The target is a DUF2258 domain-containing protein from Thermoprotei, possibly one domain of a longer chain. The binder is a nanobody, and its residues are numbered sequentially along the chain, not by an antibody scheme.

Target sequence: MSAEEINRDMERAQEYEVTTSRVSPLGENRFELSTGIIIAARFADKLRRVALVSLSRIVDREIIIRDISELNKELFNKLTEMKIGKLDLVKIVVEARYNREEKKLHFENVKITRYYTEEQCRAMNSTLSEENEKLRKELEKIKATLEQLTKSI

Starting nanobody: QVQLVESGGGLVQPGGSLRLSCAASGFTLSSYSMGWFRQDPGKEREFVAALRSSGGKPAYADSVKGRFTISRDNAKNTLYLQMNNPKPEDTAVYYCARIFFFNGRPSRTSFNYWGQGTQVTVSS

Predicted starting complex, target first:
């Protein structure tokens, strides 16, 4: 088998992976959608575009837009609950499944990962070090007081 | 129009059992992840149990593991919560809902796909 034949077969396999669902004996079509690492304020637009690029060959665009919009409302509420600000870095990954009878996308297994820049990590560590030193000094004062009381007895 | 109707609540003694039902209409229950939540007056709803749309292992709050079992009957489009060995702390209004799993943890949706709830009272 020539290298050109192997490359062509791999390209077709990748094309089938992207454009056709993996059909289980239960008839389910499943896809993974990922924003990659982005600024949180951009999550909704990115996820909609990824879904349109990934699913339009199988799912009508109107259905994709409708159902992603519903997911994005839930994701916004979840990001707010997690106290993720608009400028924070996040990666959102979700499993999508299309049900042909219902003409509906269902979403499952949402992963939300928050990322910190190196500068943010350094700032957090510096603050913690300052708090640790303050607490150590307070404990030494308490220990000294207790030692004085014990000697007085 | 999506509707969820909880039933089966009532008074139960500790060590007894009770089965809650959630009849779904307007959607196919097995196509969604579903969960049970409970609420004391004036507090936020607390997660109890969840079942994934794809099947697999149900999720339970630590306080009910080993005592409660979530299940569904696809033919009746109905979700169940079997409450064995209930405790006074389990007294609450119980709700079923459509859910998502975020970072492996079930979470109720923000949309009004809640039923009216069913009161469970565990005597002490």
């Amino acid at each position: 088998m020539s290298a050109e034949e192997i490359n062509r077969d791999m390209e077709r396999a990748q094309e089938y992976e992207v454009t056709t669902s993996r059909v289980s004996p239960l008839g389910e079509n499943r896809f993974e959608l990922s924003t990659g690492i982005i600024i949180a304020a951009r999550f909704a637009d990115k996820l909609r575009r990824v879904a349109l690029v990934s699913l339009s060959r199988i799912v009508d665009r109107e259905i994709i837009i409708r159902d992603i919009s519903e997911l994005n409302k839930e994701l916004f509420n979840k990001l707010t609950e997690m106290k993720i600000g608009k400028l924070d870095l996040v990666k959102i990954v979700v499993e999508a499944r299309y049900n042909r009878e219902e003409k509906k996308l269902h979403f499952e297994n949402v992963k939300i990962t928050r990322y910190y820049t190196e500068e943010q990590c350094r700032a957090m560590n510096s603050t913690l070090s300052e708090e640790n030193e303050k607490l150590r000094k307070e404990l030494e004062k308490i220990k000294a007081t207790l030692e004085q009381l014990t000697k007085s007895i | 129009q999506v509707q969820l109707v909880e039933s089966g609540g009532g008074l139960v003694q500790p060590g007894g059992s009770l089965r809650l039902s959630c009849a779904a209409s307007g959607f196919t229950l097995s196509s969604y992840s579903m969960g049970w939540f409970r609420q004391d007056p004036g507090k936020e709803r607390e997660f109890v149990a969840a079942l994934r749309s794809s099947g697999g292992k149900p999720a339970y709050a630590d306080s009910v593991k080993g005592r409660f079992t979530i299940s569904r009957d696809n033919a009746k489009n109905t979700l169940y919560l079997q409450m064995n060995n209930p405790k006074p702390e389990d007294t609450a209004v119980y709700y079923c809902a459509r859910i998502f799993f975020f970072n492996g943890r079930p979470s109720r949706t923000s949309f009004n796909y809640w039923g009216q709830g069913t009161q469970v009272t565990v005597s002490s």

Nothing here was measured: the structures and the verdicts on binding are all computed, and no laboratory affinity data support them.

The starting design sat across a helix of the target (Leu71 to Met82) and its neighboring strands (Arg97 to Ile112). CDR3 did most of the work. The backbones of the nanobody's Phe101 and Asn103 paired with that of target Val110, and the Asn103 side chain hydrogen-bonded to the backbone of target Ile112. Phe102 lay against target Lys78, Val110 and Ile112, while Phe100, Thr109, Ser110 and Phe111 met the helix around target Glu74. CDR1 placed Ser31 and Tyr32 at target His106, with Thr28 and Ser31 hydrogen-bonded to target Glu102 and Ser33 to target Glu108. In CDR2, Arg52 reached target Asn109 and Ser53 reached target Arg97. This design was the first reference; each round was compared with the reference of the moment.

Round 1: S33L

Against the reference, the S33L variant was predicted to bind far more weakly, so Ser33 stayed. This CDR1 serine had hydrogen-bonded to target Glu108. With leucine there, the model found no placement it could trust, so there were no new contacts to read. A likely reason is that leucine is bulkier and greasy, a poor neighbor for a charged glutamate.

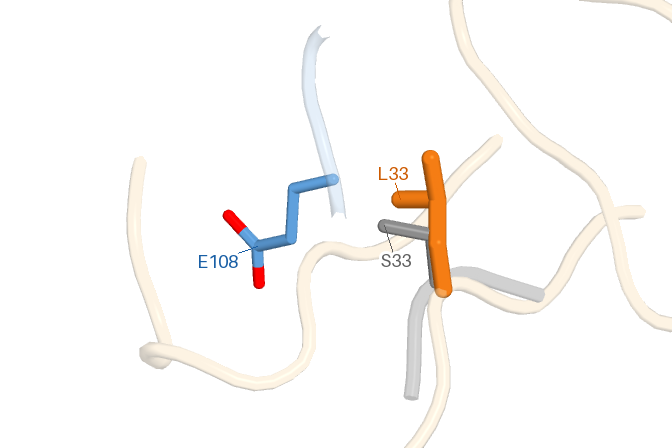
Close-up of S33L, with the old side chain in gray, the new one in orange and target residue Glu108 in blue. Throughout, dashed lines are the polar contacts of just the one model drawn; some don't hold up in repeat predictions, and the text doesn't count them.

Round 2: F102Y

Owing to F102Y, the complex was predicted to strengthen, a plain gain, and Tyr102 was carried into the reference. The new ring kept the CDR3 position's packing on target Lys78, Val110 and Ile112. Elsewhere, the nanobody's Ser54 gained a hydrogen bond to target Glu108, while Thr28 lost its bond to Glu102 and Ser33 its bond to Glu108. Tyrosine adds a polar hydroxyl to the same aromatic ring, which may suit a mixed patch of lysine and greasy residues, but the contacts do not show why the design improved.

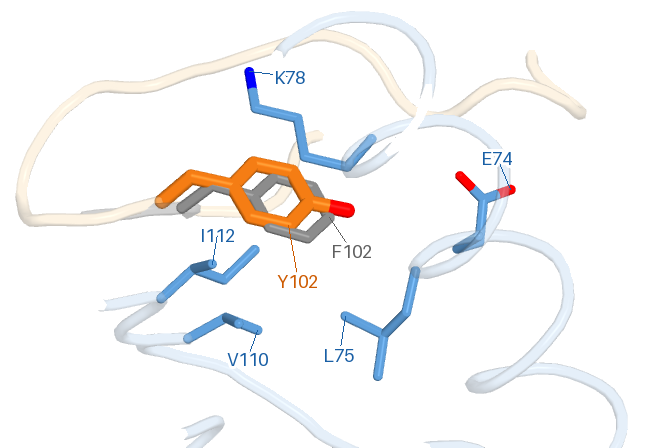
Close-up of F102Y with target residues Glu74, Leu75, Lys78, Val110 and Ile112.

Round 3: Y32G

Due to Y32G, the interaction was badly undermined in the prediction, and Tyr32 was kept. In the reference, this CDR1 tyrosine lay against target His106. Glycine made no lasting contact, and the whole nanobody settled differently. Ser31 lost its hydrogen bond to target Glu102, Ser54 its bond to Glu108, and Asn103 its packing on Ile112. Glycine has no side chain to replace the lost ring, which probably explains much of the damage.

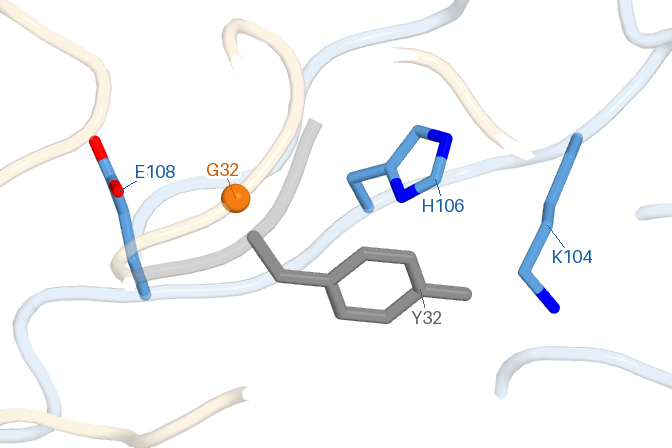
Close-up of Y32G with target residues Lys104, His106 and Glu108.

Round 4: F101E

F101E, applied to this binder, yielded a much looser predicted binder of the target, and Phe101 stayed. The reference contact here was between backbones, the nanobody's Phe101 with target Val110, in the middle of CDR3. The glutamate variant had no reliable pose, so the fate of that pairing is unknown. One plausible cause is the swap of a large greasy ring for a negative charge on a surface that already carries target Glu108.

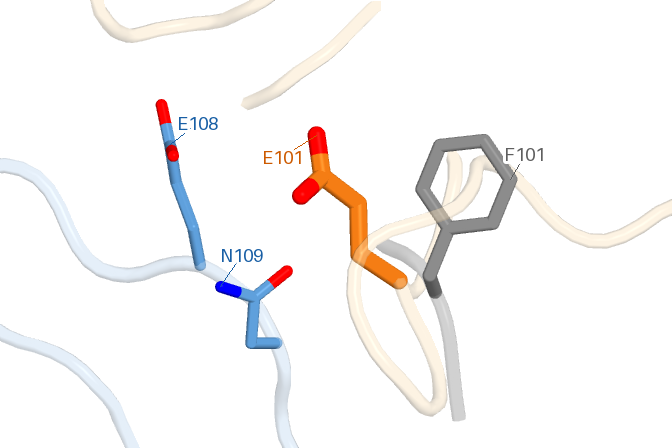
Close-up of F101E with target residues Glu108 and Asn109.

Round 5: Y102W, T109I and F111S

This round combined three CDR3 mutations: Y102W, T109I and F111S. In this model, they appeared to leave the binder about as good at binding the target as before, and none was carried forward. Trp102 kept the tyrosine's contacts and also reached target Glu74 and Leu75. Ile109 still packed on Glu74, as Thr109 had. Ser111, however, lost Phe111's packing on target Lys73 and Glu74 and its backbone hydrogen bond to Glu74. The wider reach of tryptophan may have offset the loss at 111, but the mutations were never separated.

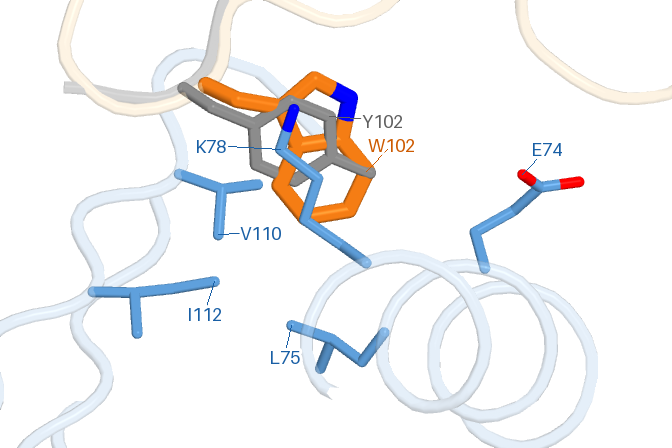
Close-up of Y102W with target residues Glu74, Leu75, Lys78, Val110 and Ile112.

Round 6: I99V, F100L and F101W

Three neighboring CDR3 mutations came together here: I99V, F100L and F101W. Versus the reference, the combined variant was predicted to bind plainly tighter, and all three entered the new reference. Position 99 had no steady contact before or after. Leu100 only grazed target Leu71, Phe107 and Glu108, where Phe100 had packed on Leu71, Glu74 and Phe107. Trp101 preserved the backbone pairing with target Val110. The listed contacts shrank if anything, so they do not explain the gain, and it cannot be assigned to any one of the three.

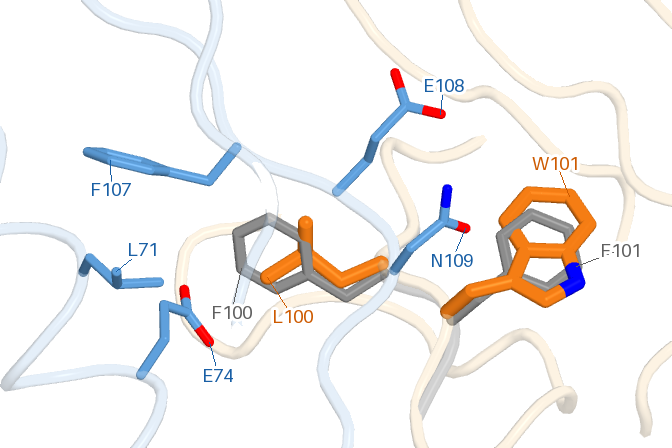
Close-up of F100L and F101W with target residues Leu71, Glu74, Phe107, Glu108 and Asn109.

Round 7: S110Q

Owing to S110Q, the complex was predicted to change very little, and Ser110 remained in the reference. This CDR3 serine had used its side chain to hydrogen-bond target Glu74 and Asn77, and its backbone to bond Glu74 as well. Glutamine kept the backbone bond but packed on Asn77 instead of bonding to it, while the nanobody's Leu100 now packed on Glu74. The longer side chain's packing probably made up for the lost hydrogen bonds.

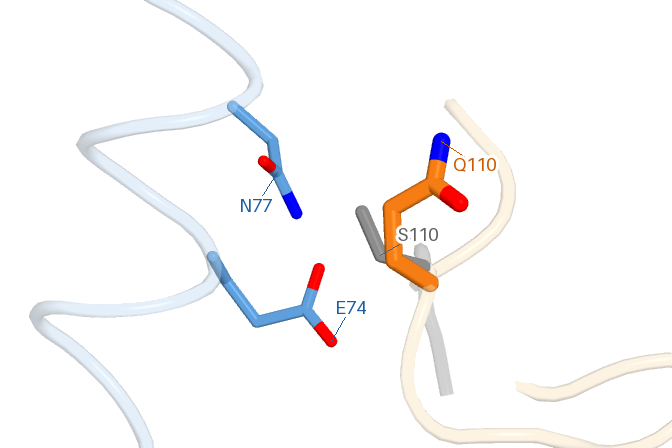
Close-up of S110Q with target residues Glu74 and Asn77.

Round 8: N103E

Due to N103E, the interaction was predicted to be severely undermined, and Asn103 was retained. The CDR3 asparagine had paired backbones with target Val110, while its side chain hydrogen-bonded to the backbone of Ile112 and packed on that residue. Glu103 kept the pairing with Val110 but lost both contacts with Ile112, resting on target Lys111 instead. Ser53 also lost its hydrogen bond to target Glu108. Being near a lysine of opposite charge evidently did not make up for the neutral amide's bond to Ile112.

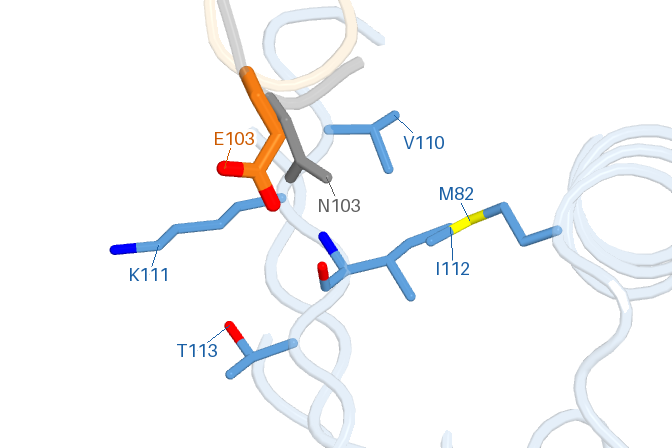
Close-up of N103E with target residues Met82, Val110, Lys111, Ile112 and Thr113.

Round 9: S31N, Y32I and R52G

S31N, Y32I and R52G, applied together to this binder, yielded a far looser predicted binder of the target, and all three were dropped. Asn31 kept a backbone hydrogen bond to target Arg97 but lost Ser31's bonds to His106 and Glu102. Ile32 still packed on His106. Gly52 lost the hydrogen bond from Arg52 to target Asn109. The nanobody's Phe111 gained packing on target Glu70, which was no remedy. The lost polar contacts at 31 and 52 probably contributed, though the round cannot apportion the blame.

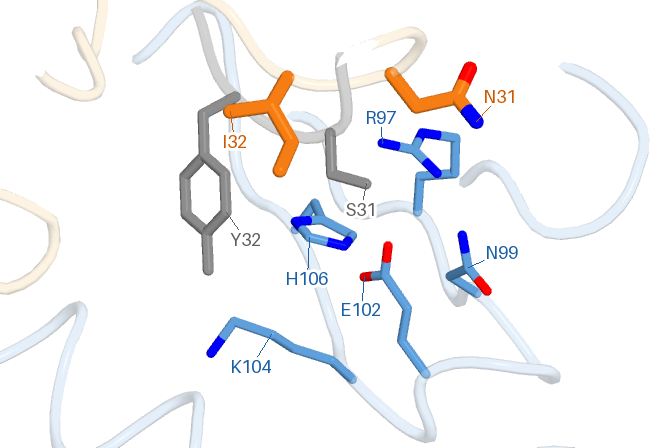
Close-up of S31N and Y32I with target residues Arg97, Asn99, Glu102, Lys104 and His106.

Round 10: S110W

In this model, S110W appeared to leave the binder plainly better at binding the target, and Trp110 joined the reference. As with glutamine earlier, the backbone hydrogen bond to target Glu74 survived, the serine side chain's bonds to Glu74 and Asn77 disappeared, and the new side chain packed on Asn77. The contacts therefore do not separate tryptophan from glutamine. Tryptophan's larger aromatic surface is a reasonable guess at the difference.

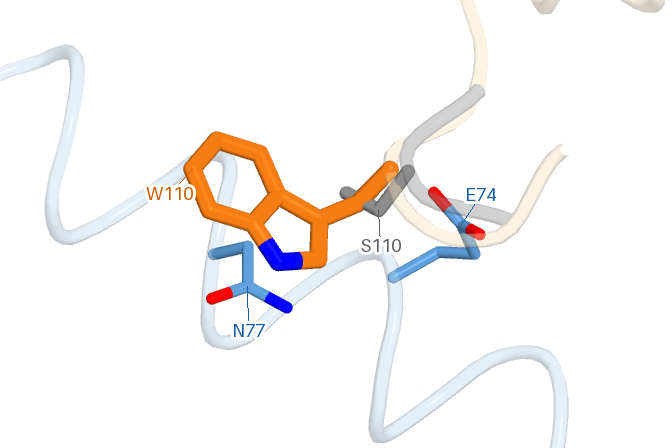
Close-up of S110W with target residues Glu74 and Asn77.

Round 11: S54R, Y102R and T109I

This round joined S54R in CDR2 to Y102R and T109I in CDR3. The resulting variant was predicted to bind far more weakly than the reference, which stayed unchanged. Before, Ser54 had hydrogen-bonded to target Glu108, Tyr102 had packed on Lys78, Val110 and Ile112, and Thr109 had packed on Glu74. The variant had no dependable pose, so none of the replacements could be traced. Arg102 is a suspect, since it would bring a positive charge toward target Lys78 in place of an aromatic ring, but the round does not isolate it.

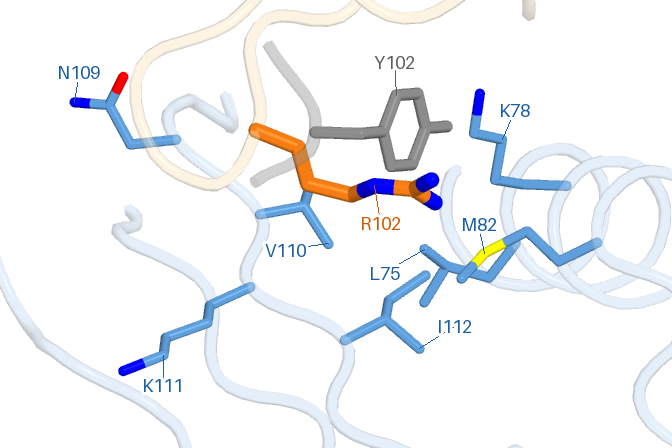
Close-up of Y102R, the variant laid onto the earlier design's pose, with target residues Leu75, Lys78, Met82, Asn109, Val110, Lys111 and Ile112.

Round 12: S53K

Owing to S53K, the complex was predicted to weaken greatly, and Ser53 was kept. This CDR2 serine had hydrogen-bonded to target Arg97 and Glu108. Lys53 packed on Glu108 but set its positive charge close to that of Arg97. Nearby, Ser31 lost its backbone hydrogen bond to Arg97, and Ser54 its bond to Glu108. Repulsion between lysine and arginine is the likeliest cause.

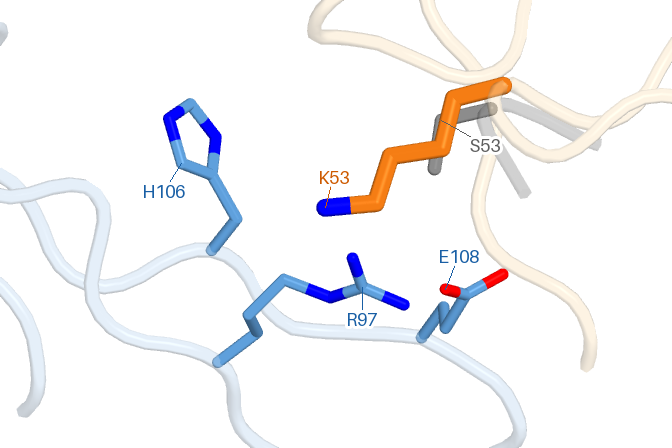
Close-up of S53K with target residues Arg97, His106 and Glu108.

Round 13: Y32L

Due to Y32L, the interaction was predicted to be undermined, plainly though not drastically, and Tyr32 stayed. Leucine made only marginal contact with target His106, where the tyrosine had packed. Ser31 also lost its backbone hydrogen bond to His106, and Ser54 its bond to Glu108. Leucine is greasy but not aromatic, so it was probably a poorer partner for the histidine ring.

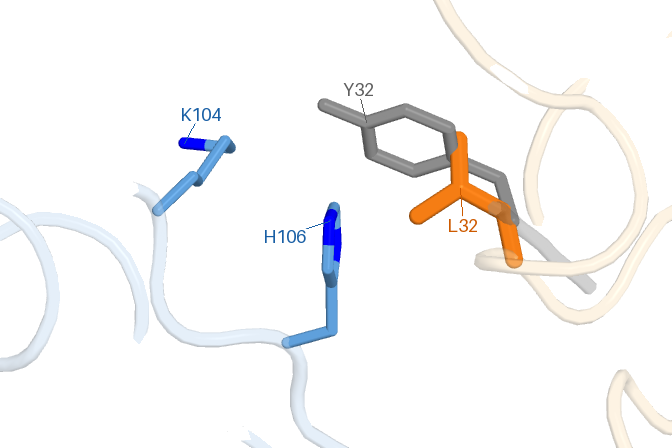
Close-up of Y32L with target residues Lys104 and His106.

Round 14: R52D, N103D and T109S

R52D, N103D and T109S, applied together to this binder, yielded a far looser predicted binder of the target, and none was kept. In the reference, Arg52 formed a salt bridge with target Glu108 and a hydrogen bond to Asn109; Asp52 held neither. Asp103 kept the backbone pairing with Val110 but, like glutamate before it, lost Ile112 and packed on Lys111. Ser109 lost Thr109's packing on Glu74, and the nanobody shifted on the target. Replacing a positive charge with a negative one opposite Glu108 probably hurt, but the mutations' shares are unknown.

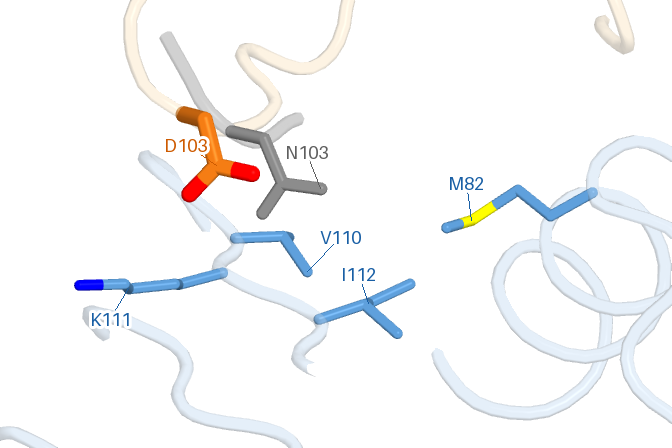
Close-up of N103D with target residues Met82, Val110, Lys111 and Ile112.

Round 15: Y32T

In this model, Y32T appeared to leave the binder plainly worse at binding the target, so Tyr32 remained. Thr32 made no steady contact, giving up the packing on target His106. Other CDR1 residues gained hydrogen bonds: Thr28 to target Glu102, Ser31 to Asn99 and Ser33 to Glu108. Ser54 lost its bond to Glu108. The new polar contacts apparently could not stand in for the missing aromatic ring.

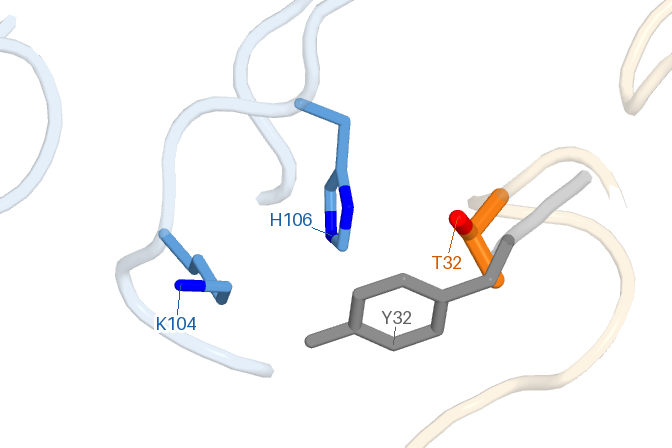
Close-up of Y32T with target residues Lys104 and His106.

Round 16: T28D

Against the reference, the T28D variant was predicted to bind about equally well, and Thr28 was left in place. This CDR1 threonine had only grazed target Glu102. Aspartate put a negative charge near that glutamate, normally an unfavorable pairing, yet the prediction hardly moved. The position probably contributes too little for the charge to matter much.

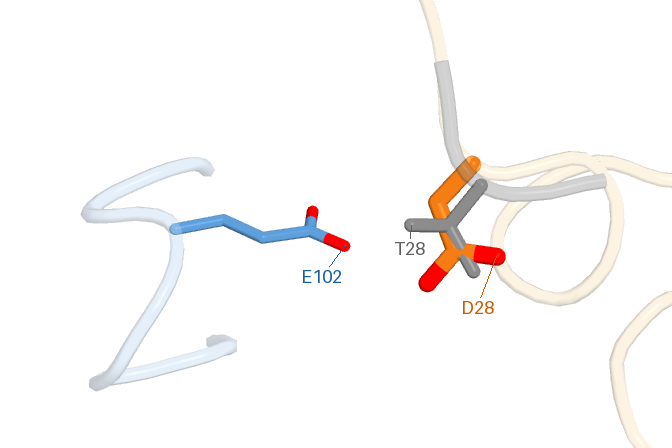
Close-up of T28D with target residue Glu102.

Round 17: N103Y

Owing to N103Y, the complex was predicted to weaken greatly, and Asn103 was kept. Tyr103 preserved the backbone pairing with target Val110, as well as the packing on Ile112 and the hydrogen bond to its backbone, and added packing on Lys111. The losses lay elsewhere: Ser31 let go of Arg97, Tyr32 of His106, and Ser53 of Glu108. Tyrosine's extra bulk may have disturbed how the other loops sat.

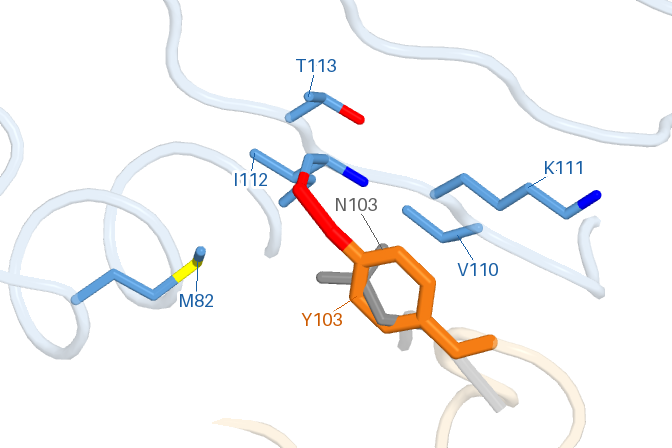
Close-up of N103Y with target residues Met82, Val110, Lys111, Ile112 and Thr113.

The final design

The overall best was the reference set in Round 10, which carries F102Y, I99V, F100L, F101W and S110W. It was predicted to bind far better than the starting nanobody, with a confidently modelled interface.

Final nanobody: QVQLVESGGGLVQPGGSLRLSCAASGFTLSSYSMGWFRQDPGKEREFVAALRSSGGKPAYADSVKGRFTISRDNAKNTLYLQMNNPKPEDTAVYYCARVLWYNGRPSRTWFNYWGQGTQVTVSS

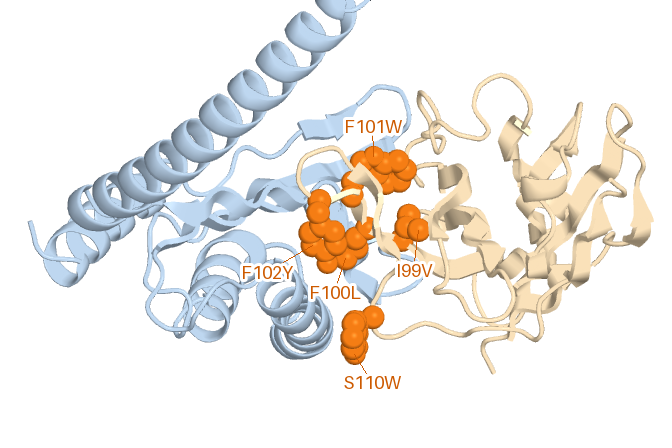
The whole final complex, with the target in pale blue, the binder in pale orange and the side chains that differ from the start as orange spheres.

What this target wants from a binder

The predictions favor a CDR3 that pairs with the strand at target Val110 while resting on the helix around Glu74 and Asn77. Position 103 of the nanobody was the strictest part of it. Asparagine was the only residue that worked there: glutamate and tyrosine each failed alone, and aspartate failed in company. Pairing with Val110 is not enough, since all three kept it.

At position 102, an aromatic side chain is favored against target Lys78, Val110 and Ile112. Tyrosine improved on phenylalanine, tryptophan was tolerated within a combination, and arginine appeared only in a combination that failed. Position 101 accepted phenylalanine, and tryptophan as part of a successful trio, but not glutamate. Position 110 was more forgiving: serine and glutamine were about equal, and tryptophan was better.

In CDR1, position 32 needs tyrosine's aromatic ring beside target His106. Glycine, leucine and threonine all weakened the prediction, and isoleucine was part of a failed trio. Position 33 favors a small polar residue over leucine near Glu108, while position 28 seems to matter little.

In CDR2, position 53 favors a small, neutral serine; lysine there crowds target Arg97 with like charge. Arginine at 52 looks worth keeping for its salt bridge with Glu108, although its replacements were tested only alongside other mutations. The separate effects of positions 31, 54, 99, 100, 109 and 111 also remain unresolved.

The main things to avoid are a positive charge near Arg97, an acidic residue at 101 or 103, and the loss of the ring at 32. Extra hydrogen bonds elsewhere did not make up for that ring.